# Side-chain swaps in a nanobody against a bacterial DUF5615 domain-containing protein

The starting design is a nanobody that rests its framework and CDR2 against a helical patch and adjoining loop of a bacterial DUF5615 domain-containing protein, while CDR3 pairs with a target strand. All structures and binding changes here are computed, and none has been confirmed by measurement.

Target sequence: MKLKLDENLSRHLKPVLASLGHDVLTAADESLLSRPDTEIAAAAFKEARILLTLDIEFADLRKYPPGTHPGIILFRPPSFGPLSVNTFIADFIRSADLSRFTSCVAIVDPTHVRVRSPKKRP

Starting nanobody: EVQLVESGGGLVQPGGSLTLSCAASGFTDGFNSMAWYRQAPGKKRELVAGIKSSGSTVYMDSVKGRFTISRDNAKNSVYLQMNSLRAEDTAVYYCATWDERGDIYRRVWGQGTLVTVSS

The predicted pose of the binder on its target:
Amino acid sequence: MKLKLDENLSRHLKPVLASLGHDVLTAADESLLSRPDTEIAAAAFKEARILLTLDIEFADLRKYPPGTHPGIILFRPPSFGPLSVNTFIADFIRSADLSRFTSCVAIVDPTHVRVRSPKKRP
Amino acid sequence: EVQLVESGGGLVQPGGSLTLSCAASGFTDGFNSMAWYRQAPGKKRELVAGIKSSGSTVYMDSVKGRFTISRDNAKNSVYLQMNSLRAEDTAVYYCATWDERGDIYRRVWGQGTLVTVSS
Repeated sequence: MKLKLDENLSRHLKPVLASLGHDVLTAADESLLSRPDTEIAAAAFKEARILLTLDIEFADLRKYPPGTHPGIILFRPPSFGPLSVNTFIADFIRSADLSRFTSCVAIVDPTHVRVRSPKKRP
Repeated sequence: EVQLVESGGGLVQPGGSLTLSCAASGFTDGFNSMAWYRQAPGKKRELVAGIKSSGSTVYMDSVKGRFTISRDNAKNSVYLQMNSLRAEDTAVYYCATWDERGDIYRRVWGQGTLVTVSS
């Protein structure tokens, strides 16, 4: 899958995702650090990349309607430590089929994934 | 609902082999990604091997070349072939998946099967 890591995700996740066969860019790779959310999202969408993030602002379905972008995955980790956050995300990425979240807005916590999918045609 | 039942655990000598099985039931839309985890006493549960619906596999570094995960879609079953077993492989082994129900995916675990590697 083509993925974009938001700036608040560890760079150590990039080699984990790459070892699973994903094409991964970070915000730092594209000089997008400290840029507004809208610019980070626009770069990911232009590049047809699913955006991985911790920022709840990307779950706003009015700004990011399912079906209008390649996908957004918002992680809700069980605790705040950087190693705990990285472990949580790496475990999900290794254990889940990310292709299921294309064009979706997905919210991932330790026990559930809640997915908002594109509307079906009438 | 999805249910997972592990089997095949037991006592084995170092260098020995075991095959773990995980039988899954209750999937609504085919066979999803499946994984084996293990938890040794006093340690965190860790991913051992995974197999995705696409057939691609992942292994932790310490088991590469010794363990092989495979699946039989007709039986809704996943297997972990464990060769060249070491004392540090002693753990309870758990099968896990994601149960997809509409817009919610729920993490499902089996009850575990004990593997003891001891001389």

Numbering is sequential along each chain and follows no antibody scheme. Binder Asp103, Tyr105 and Arg107 make backbone hydrogen bonds with target Val115, Val113 and Thr111, respectively. This design is the first lead.

## Round 1: Ser53Tyr, Asp103Leu and Arg107Asn

In CDR2, Ser53 hydrogen-bonds to target Asp97. In CDR3, Asp103 forms a salt bridge with target Arg116, and Arg107 lies against target Thr111. According to the prediction, these swaps make the binder far worse at holding the target. No reliable pose emerges, and no single swap can be blamed.

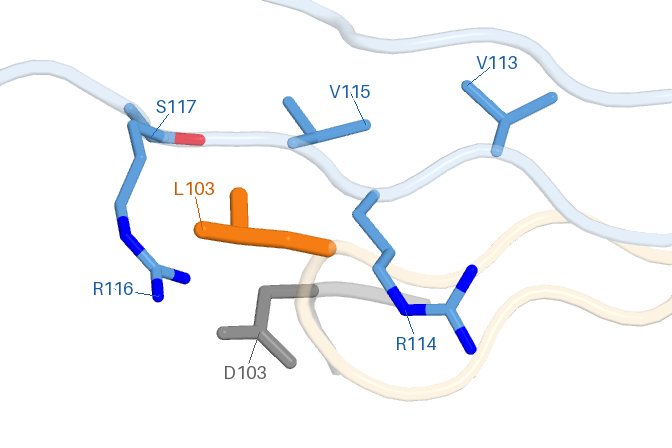
Asp103Leu overlaid on the earlier pose, with the old side chain gray, the new one orange and target residues, including Val115 and Arg116, blue. These views use one predicted model apiece and draw its polar contacts as dashes; the text counts only contacts that most of the models share.

## Round 2: Arg107Tyr

Binder Arg107, which touches target Thr111, now changes alone. Carrying Arg107Tyr, the binder is expected to attach much less firmly. Its placement becomes uncertain, suggesting that an aromatic ring cannot stand in for the flexible, positive arginine.

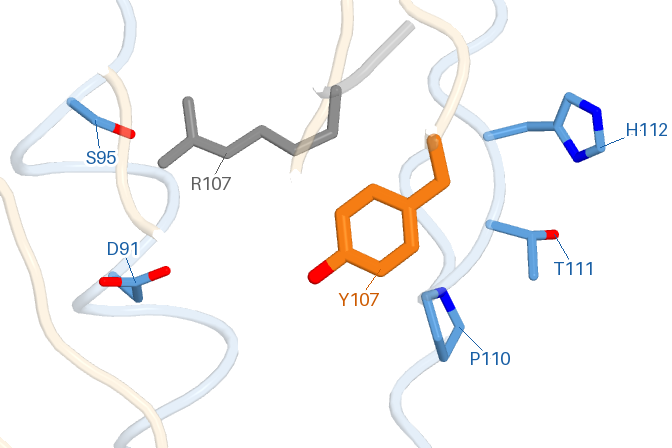
Arg107Tyr with target Asp91, Thr111 and His112.

## Round 3: Arg107Ser

The same arginine beside target Thr111 becomes a small, polar serine. The variant is predicted to bind far less avidly than the current lead. Again there is no dependable pose. Since large and small neutral replacements both fare poorly, arginine's charge or reach probably matters.

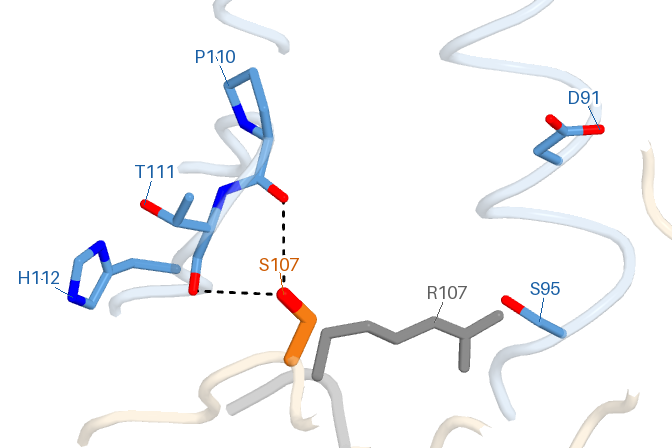
Arg107Ser with target Asp91, Ser95 and Thr111.

## Round 4: Glu100Gln, Tyr105Leu and Arg106Lys

In CDR3, Glu100 forms a salt bridge with target Arg100, Tyr105 rests on target Val113 and Val115, and Arg106 meets target His112. The swaps are predicted to make the binder better at holding the target, and all three enter the current lead.

Gln100 hydrogen-bonds to target Arg100, and Lys106 only grazes the strand. Leu105 keeps the backbone bond and nestles against target Arg100, Phe101 and Val113. Binder Ile104 gains contact with target His112 and Arg114, while binder Arg107 leaves target Thr111 for a salt bridge with Asp91. This repacking may explain the gain, though no swap is isolated.

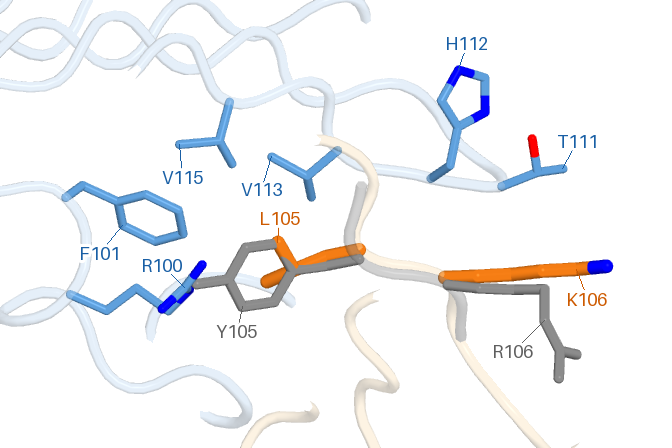
Tyr105Leu and Arg106Lys with target Arg100, Phe101, His112 and Val113.

## Round 5: Ser33Ile, Ser53Thr and Asp103Ile

Ser33 in CDR1 and Ser53 in CDR2 both hydrogen-bond to target Asp97, while Asp103 pairs with target Arg116. With these swaps, the binder is expected to attach much less firmly. It cannot be placed confidently, perhaps because several polar contacts are disturbed together.

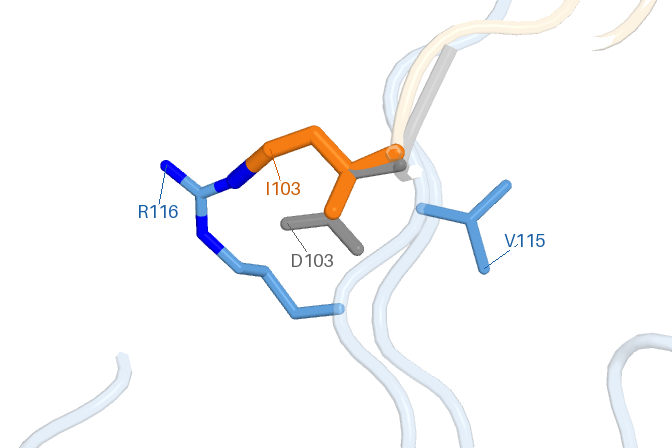
Asp103Ile with target Val115 and Arg116.

## Round 6: Lys52Ser

Lys52 in CDR2 hydrogen-bonds to the backbone of target Ile93 and Ala96. The Lys52Ser variant is predicted to bind less avidly than the current lead. Serine makes no lasting contact, probably because it is too short to reach that backbone.

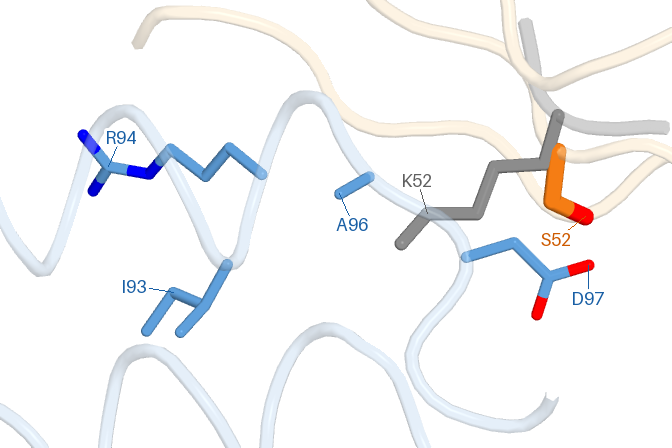
Lys52Ser with target Ile93 and Ala96.

## Round 7: Phe31Glu, Gln100Arg and Ile104Phe

Phe31 in CDR1 has no stable contact, Gln100 bonds to target Arg100, and Ile104 lies on target His112 and Arg114. According to the prediction, the swaps weaken the binder's hold. Phe104 keeps the same partners, and Glu31 only brushes the target. The binder's new Arg100 sits near the target's Arg100, so repulsion may contribute, despite a new salt bridge from binder Asp29.

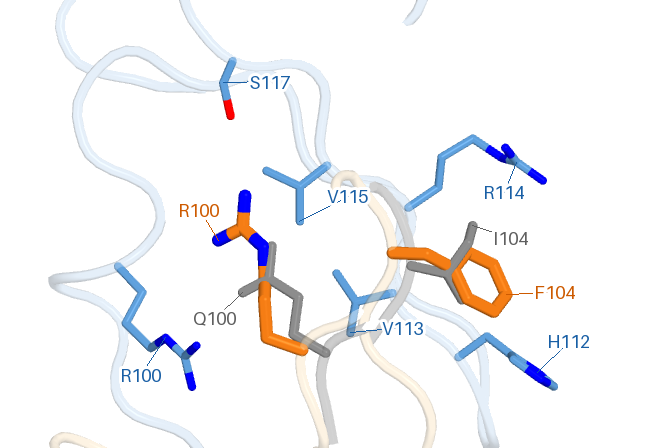
Ile104Phe and Gln100Arg with target Arg100, His112 and Arg114.

## Round 8: Ile104Asp

An acid replaces the binder's isoleucine over target His112 and Arg114. Carrying Ile104Asp, the binder is expected to attach about as firmly, and the swap is not kept. Asp104 touches target Arg114, bonds to the Val115 backbone and forms a salt bridge with Arg116. Losses may offset these gains, including binder Asp103's backbone bond to target Val115.

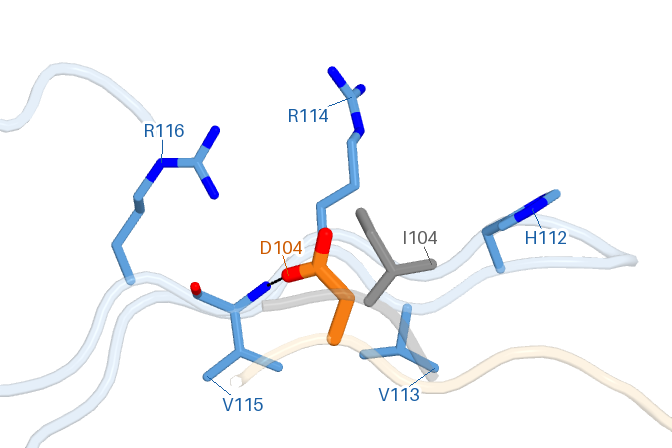
Ile104Asp with target Arg114, Val115 and Arg116.

## Round 9: Phe31Gln, Gln100Tyr and Ile104Tyr

Binder Phe31 lacks a steady partner, Gln100 bonds to target Arg100, and Ile104 covers target His112 and Arg114. The variant is predicted to bind about as well as the current lead, which stays. Target Arg100 gains a backbone hydrogen bond with Gln31 and contact with Tyr100, while Tyr104 merely skims the strand. Gains and losses plausibly cancel.

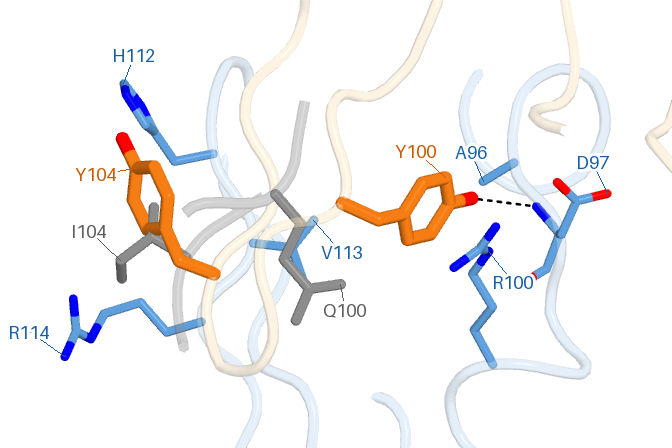
Ile104Tyr and Gln100Tyr with target Arg100, His112 and Arg114.

## Round 10: Asp103Tyr

Binder Asp103 joins target Val115 through its backbone and target Arg116 through its charge. Asp103Tyr is predicted to make the binder far worse at holding the target. Tyrosine preserves the backbone bond and leans on Arg116 but cannot form the salt bridge, which points to the negative charge as the important feature.

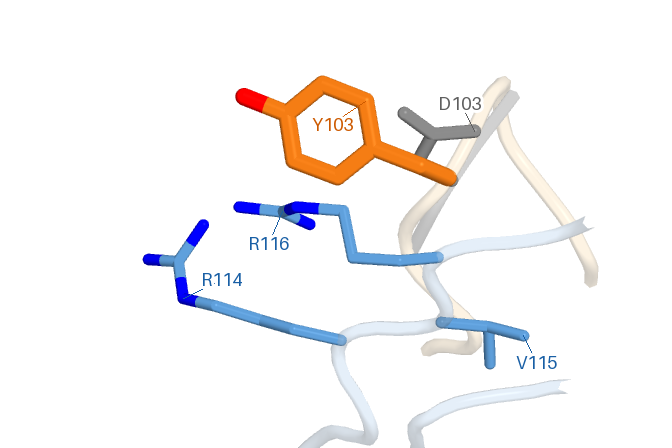
Asp103Tyr with target Arg114, Val115 and Arg116.

## Round 11: Lys52Gln, Ser53Asn and Ile104Met

Binder Lys52 bonds to target Ile93 and Ala96, Ser53 bonds to target Asp97, and Ile104 contacts target His112 and Arg114. Carrying these swaps, the binder is expected to attach less firmly. Met104 retains the packing, but Gln52 scarcely reaches the target and Asn53 has no steady contact. The lost CDR2 hydrogen bonds are the likelier cause.

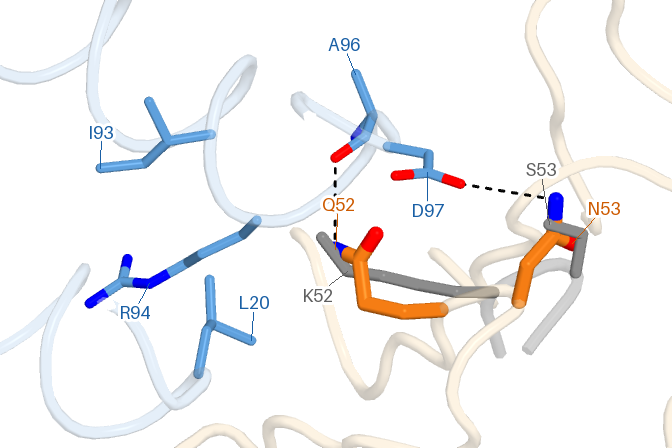
Lys52Gln and Ser53Asn with target Ile93, Ala96 and Asp97.

## Round 12: Lys52Arg

Another positive residue replaces the binder lysine that bonds to target Ile93 and Ala96. The variant is predicted to bind less avidly than the current lead. Arg52 makes only glancing contacts, and binder Arg107 loses its salt bridge. Charge alone seems insufficient, as lysine's compact amino group may fit the backbone carbonyls better.

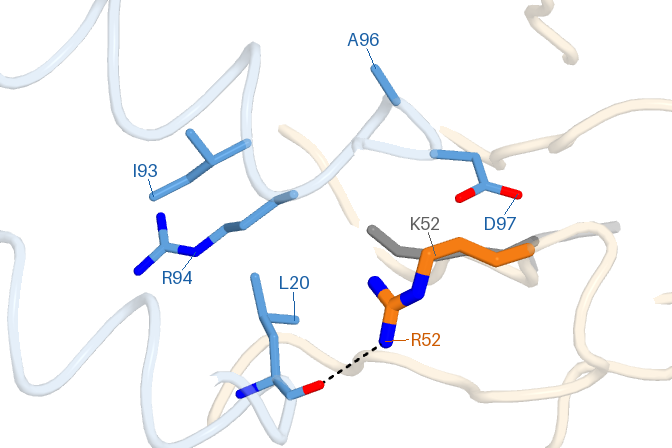
Lys52Arg with target Ile93, Arg94 and Ala96.

## Round 13: Ser33Leu, Val58Asn and Leu105Met

Binder Ser33 bonds to target Asp97, Val58 in CDR2 rests on target Leu20 and Arg94, and Leu105 meets target Arg100, Phe101 and Val113. In the prediction, these swaps loosen the binder's hold. Met105 still packs well, but Leu33 trades its hydrogen bond for contact with target Ser95, and Asn58 hardly touches its neighbours. Binder Ser53 also releases target Asp97, so several losses may add up.

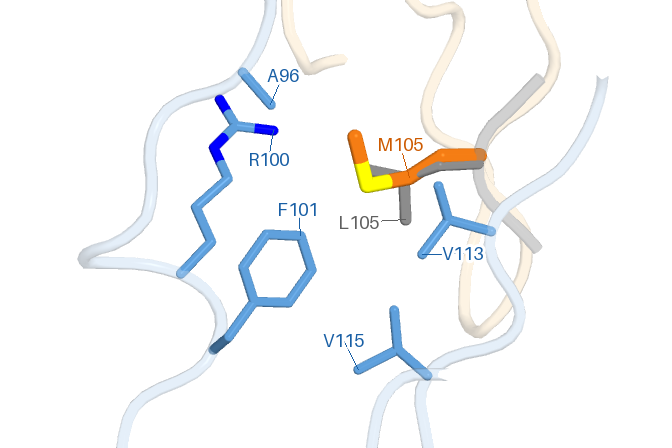
Leu105Met with target Phe101, Val113 and Val115.

## Round 14: Phe31Ile, Asp103Gly and Arg107Tyr

Binder Phe31 has no regular partner, while Asp103 and Arg107 form salt bridges with target Arg116 and Asp91. With these swaps, the binder is expected to attach far less firmly. No trustworthy pose results, consistent with the cost of replacing either charged residue alone.

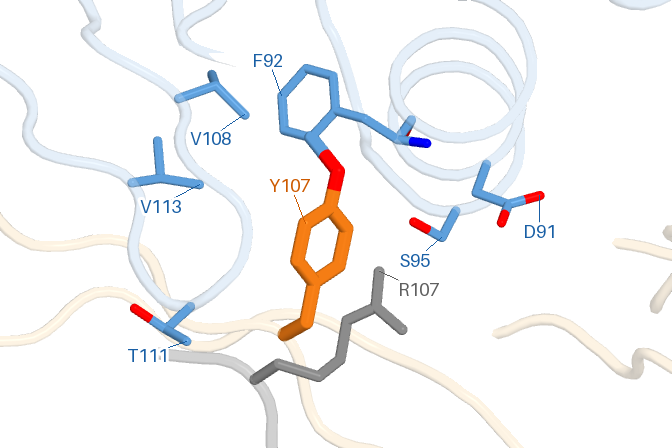
Arg107Tyr with target Asp91, Phe92 and Thr111.

## Round 15: Phe31Glu, Ser33His and Gln100Tyr

Binder Ser33 and Gln100 bond to target Asp97 and Arg100, and Phe31 makes no consistent contact. The variant is predicted to bind less avidly than the current lead. Glu31 and Tyr100 engage target Arg100, while His33 lies against target Ala96 and Asp97 and bonds to the latter's backbone. Binder Lys52 and Ser53 lose their bonds to those two residues, so histidine may be crowding CDR2.

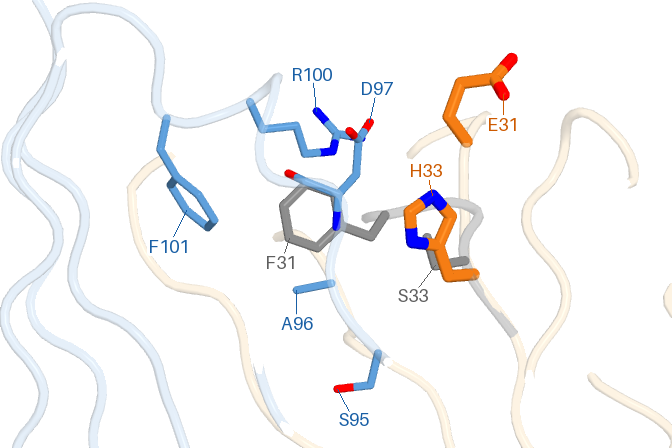
Ser33His and Phe31Glu with target Ala96, Asp97 and Arg100.

## Round 16: Val58Lys

Binder Val58 sits against target Leu20 and Arg94. According to the prediction, Val58Lys makes the binder far worse at holding the target. The complex has no reliable pose. A long, positive side chain probably suits neither the nonpolar leucine nor the like-charged arginine.

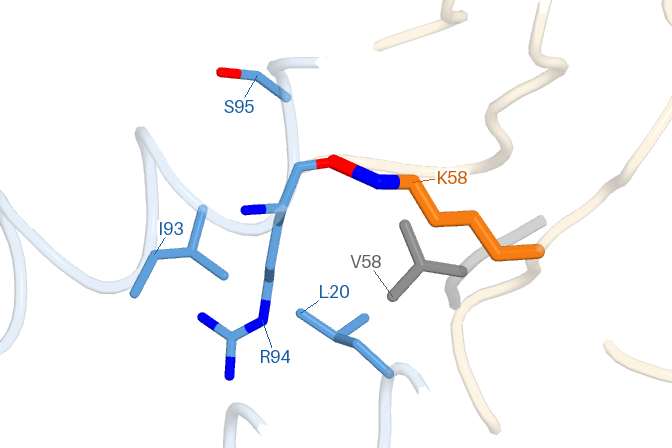
Val58Lys with target Leu20 and Arg94.

## Round 17: Phe31Pro

Proline replaces the CDR1 phenylalanine, which has no steady target contact. Carrying Phe31Pro, the binder is expected to attach more firmly, and it becomes the current lead. Pro31 makes no steady contact either, but binder Ser33 and Ser53 gain backbone hydrogen bonds to target Asp97, and framework Met60 meets target Arg94. Proline may act indirectly by restricting the loop's shape.

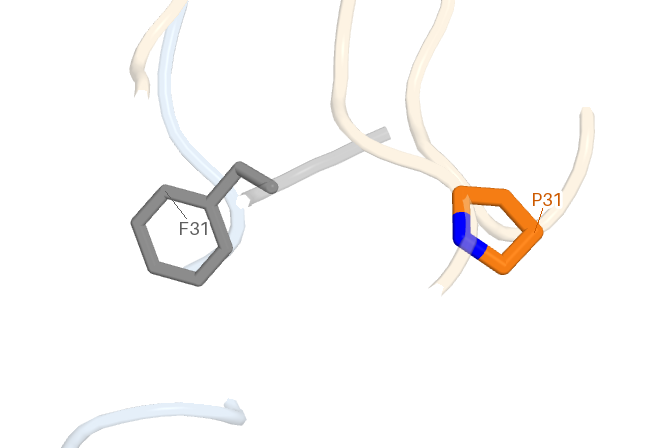
Phe31Pro, with the old binder overlaid on the new pose and no target residue close enough to draw.

## The final design

The best design carries Phe31Pro, Glu100Gln, Tyr105Leu and Arg106Lys. It is predicted to bind far better than the start, with moderate confidence in the modelled interface.

Final nanobody: EVQLVESGGGLVQPGGSLTLSCAASGFTDGPNSMAWYRQAPGKKRELVAGIKSSGSTVYMDSVKGRFTISRDNAKNSVYLQMNSLRAEDTAVYYCATWDQRGDILKRVWGQGTLVTVSS

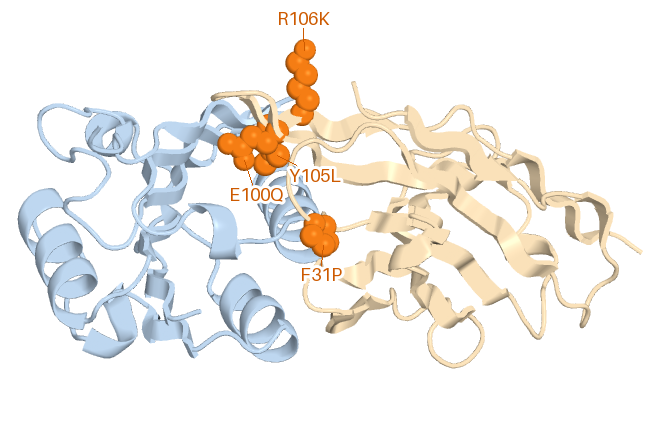
The final complex, with the target pale blue, the binder pale orange and side chains that differ from the start as orange spheres.

## What this target wants from a binder

The predictions favor a CDR3 that pairs with the target strand between two charged anchors: Asp103 for target Arg116 and Arg107 for target Asp91. Binder Trp98 and Leu105 supply hydrophobic packing around target Phe92, Phe101 and Val113. Binder position 104 tolerates isoleucine or aspartate, and neutral glutamine serves at 100.

Along the target's helix and loop, the predictions favor a binder with lysine at 52 for backbone hydrogen bonds, small serines at 33 and 53 beside target Asp97, compact nonpolar valine at 58, and proline at 31. They argue against removing either anchor's charge, replacing Lys52 or putting lysine at 58. On the weaker evidence of combined swaps, they also disfavor bulk at 33 or 53 and a positive charge facing target Arg100.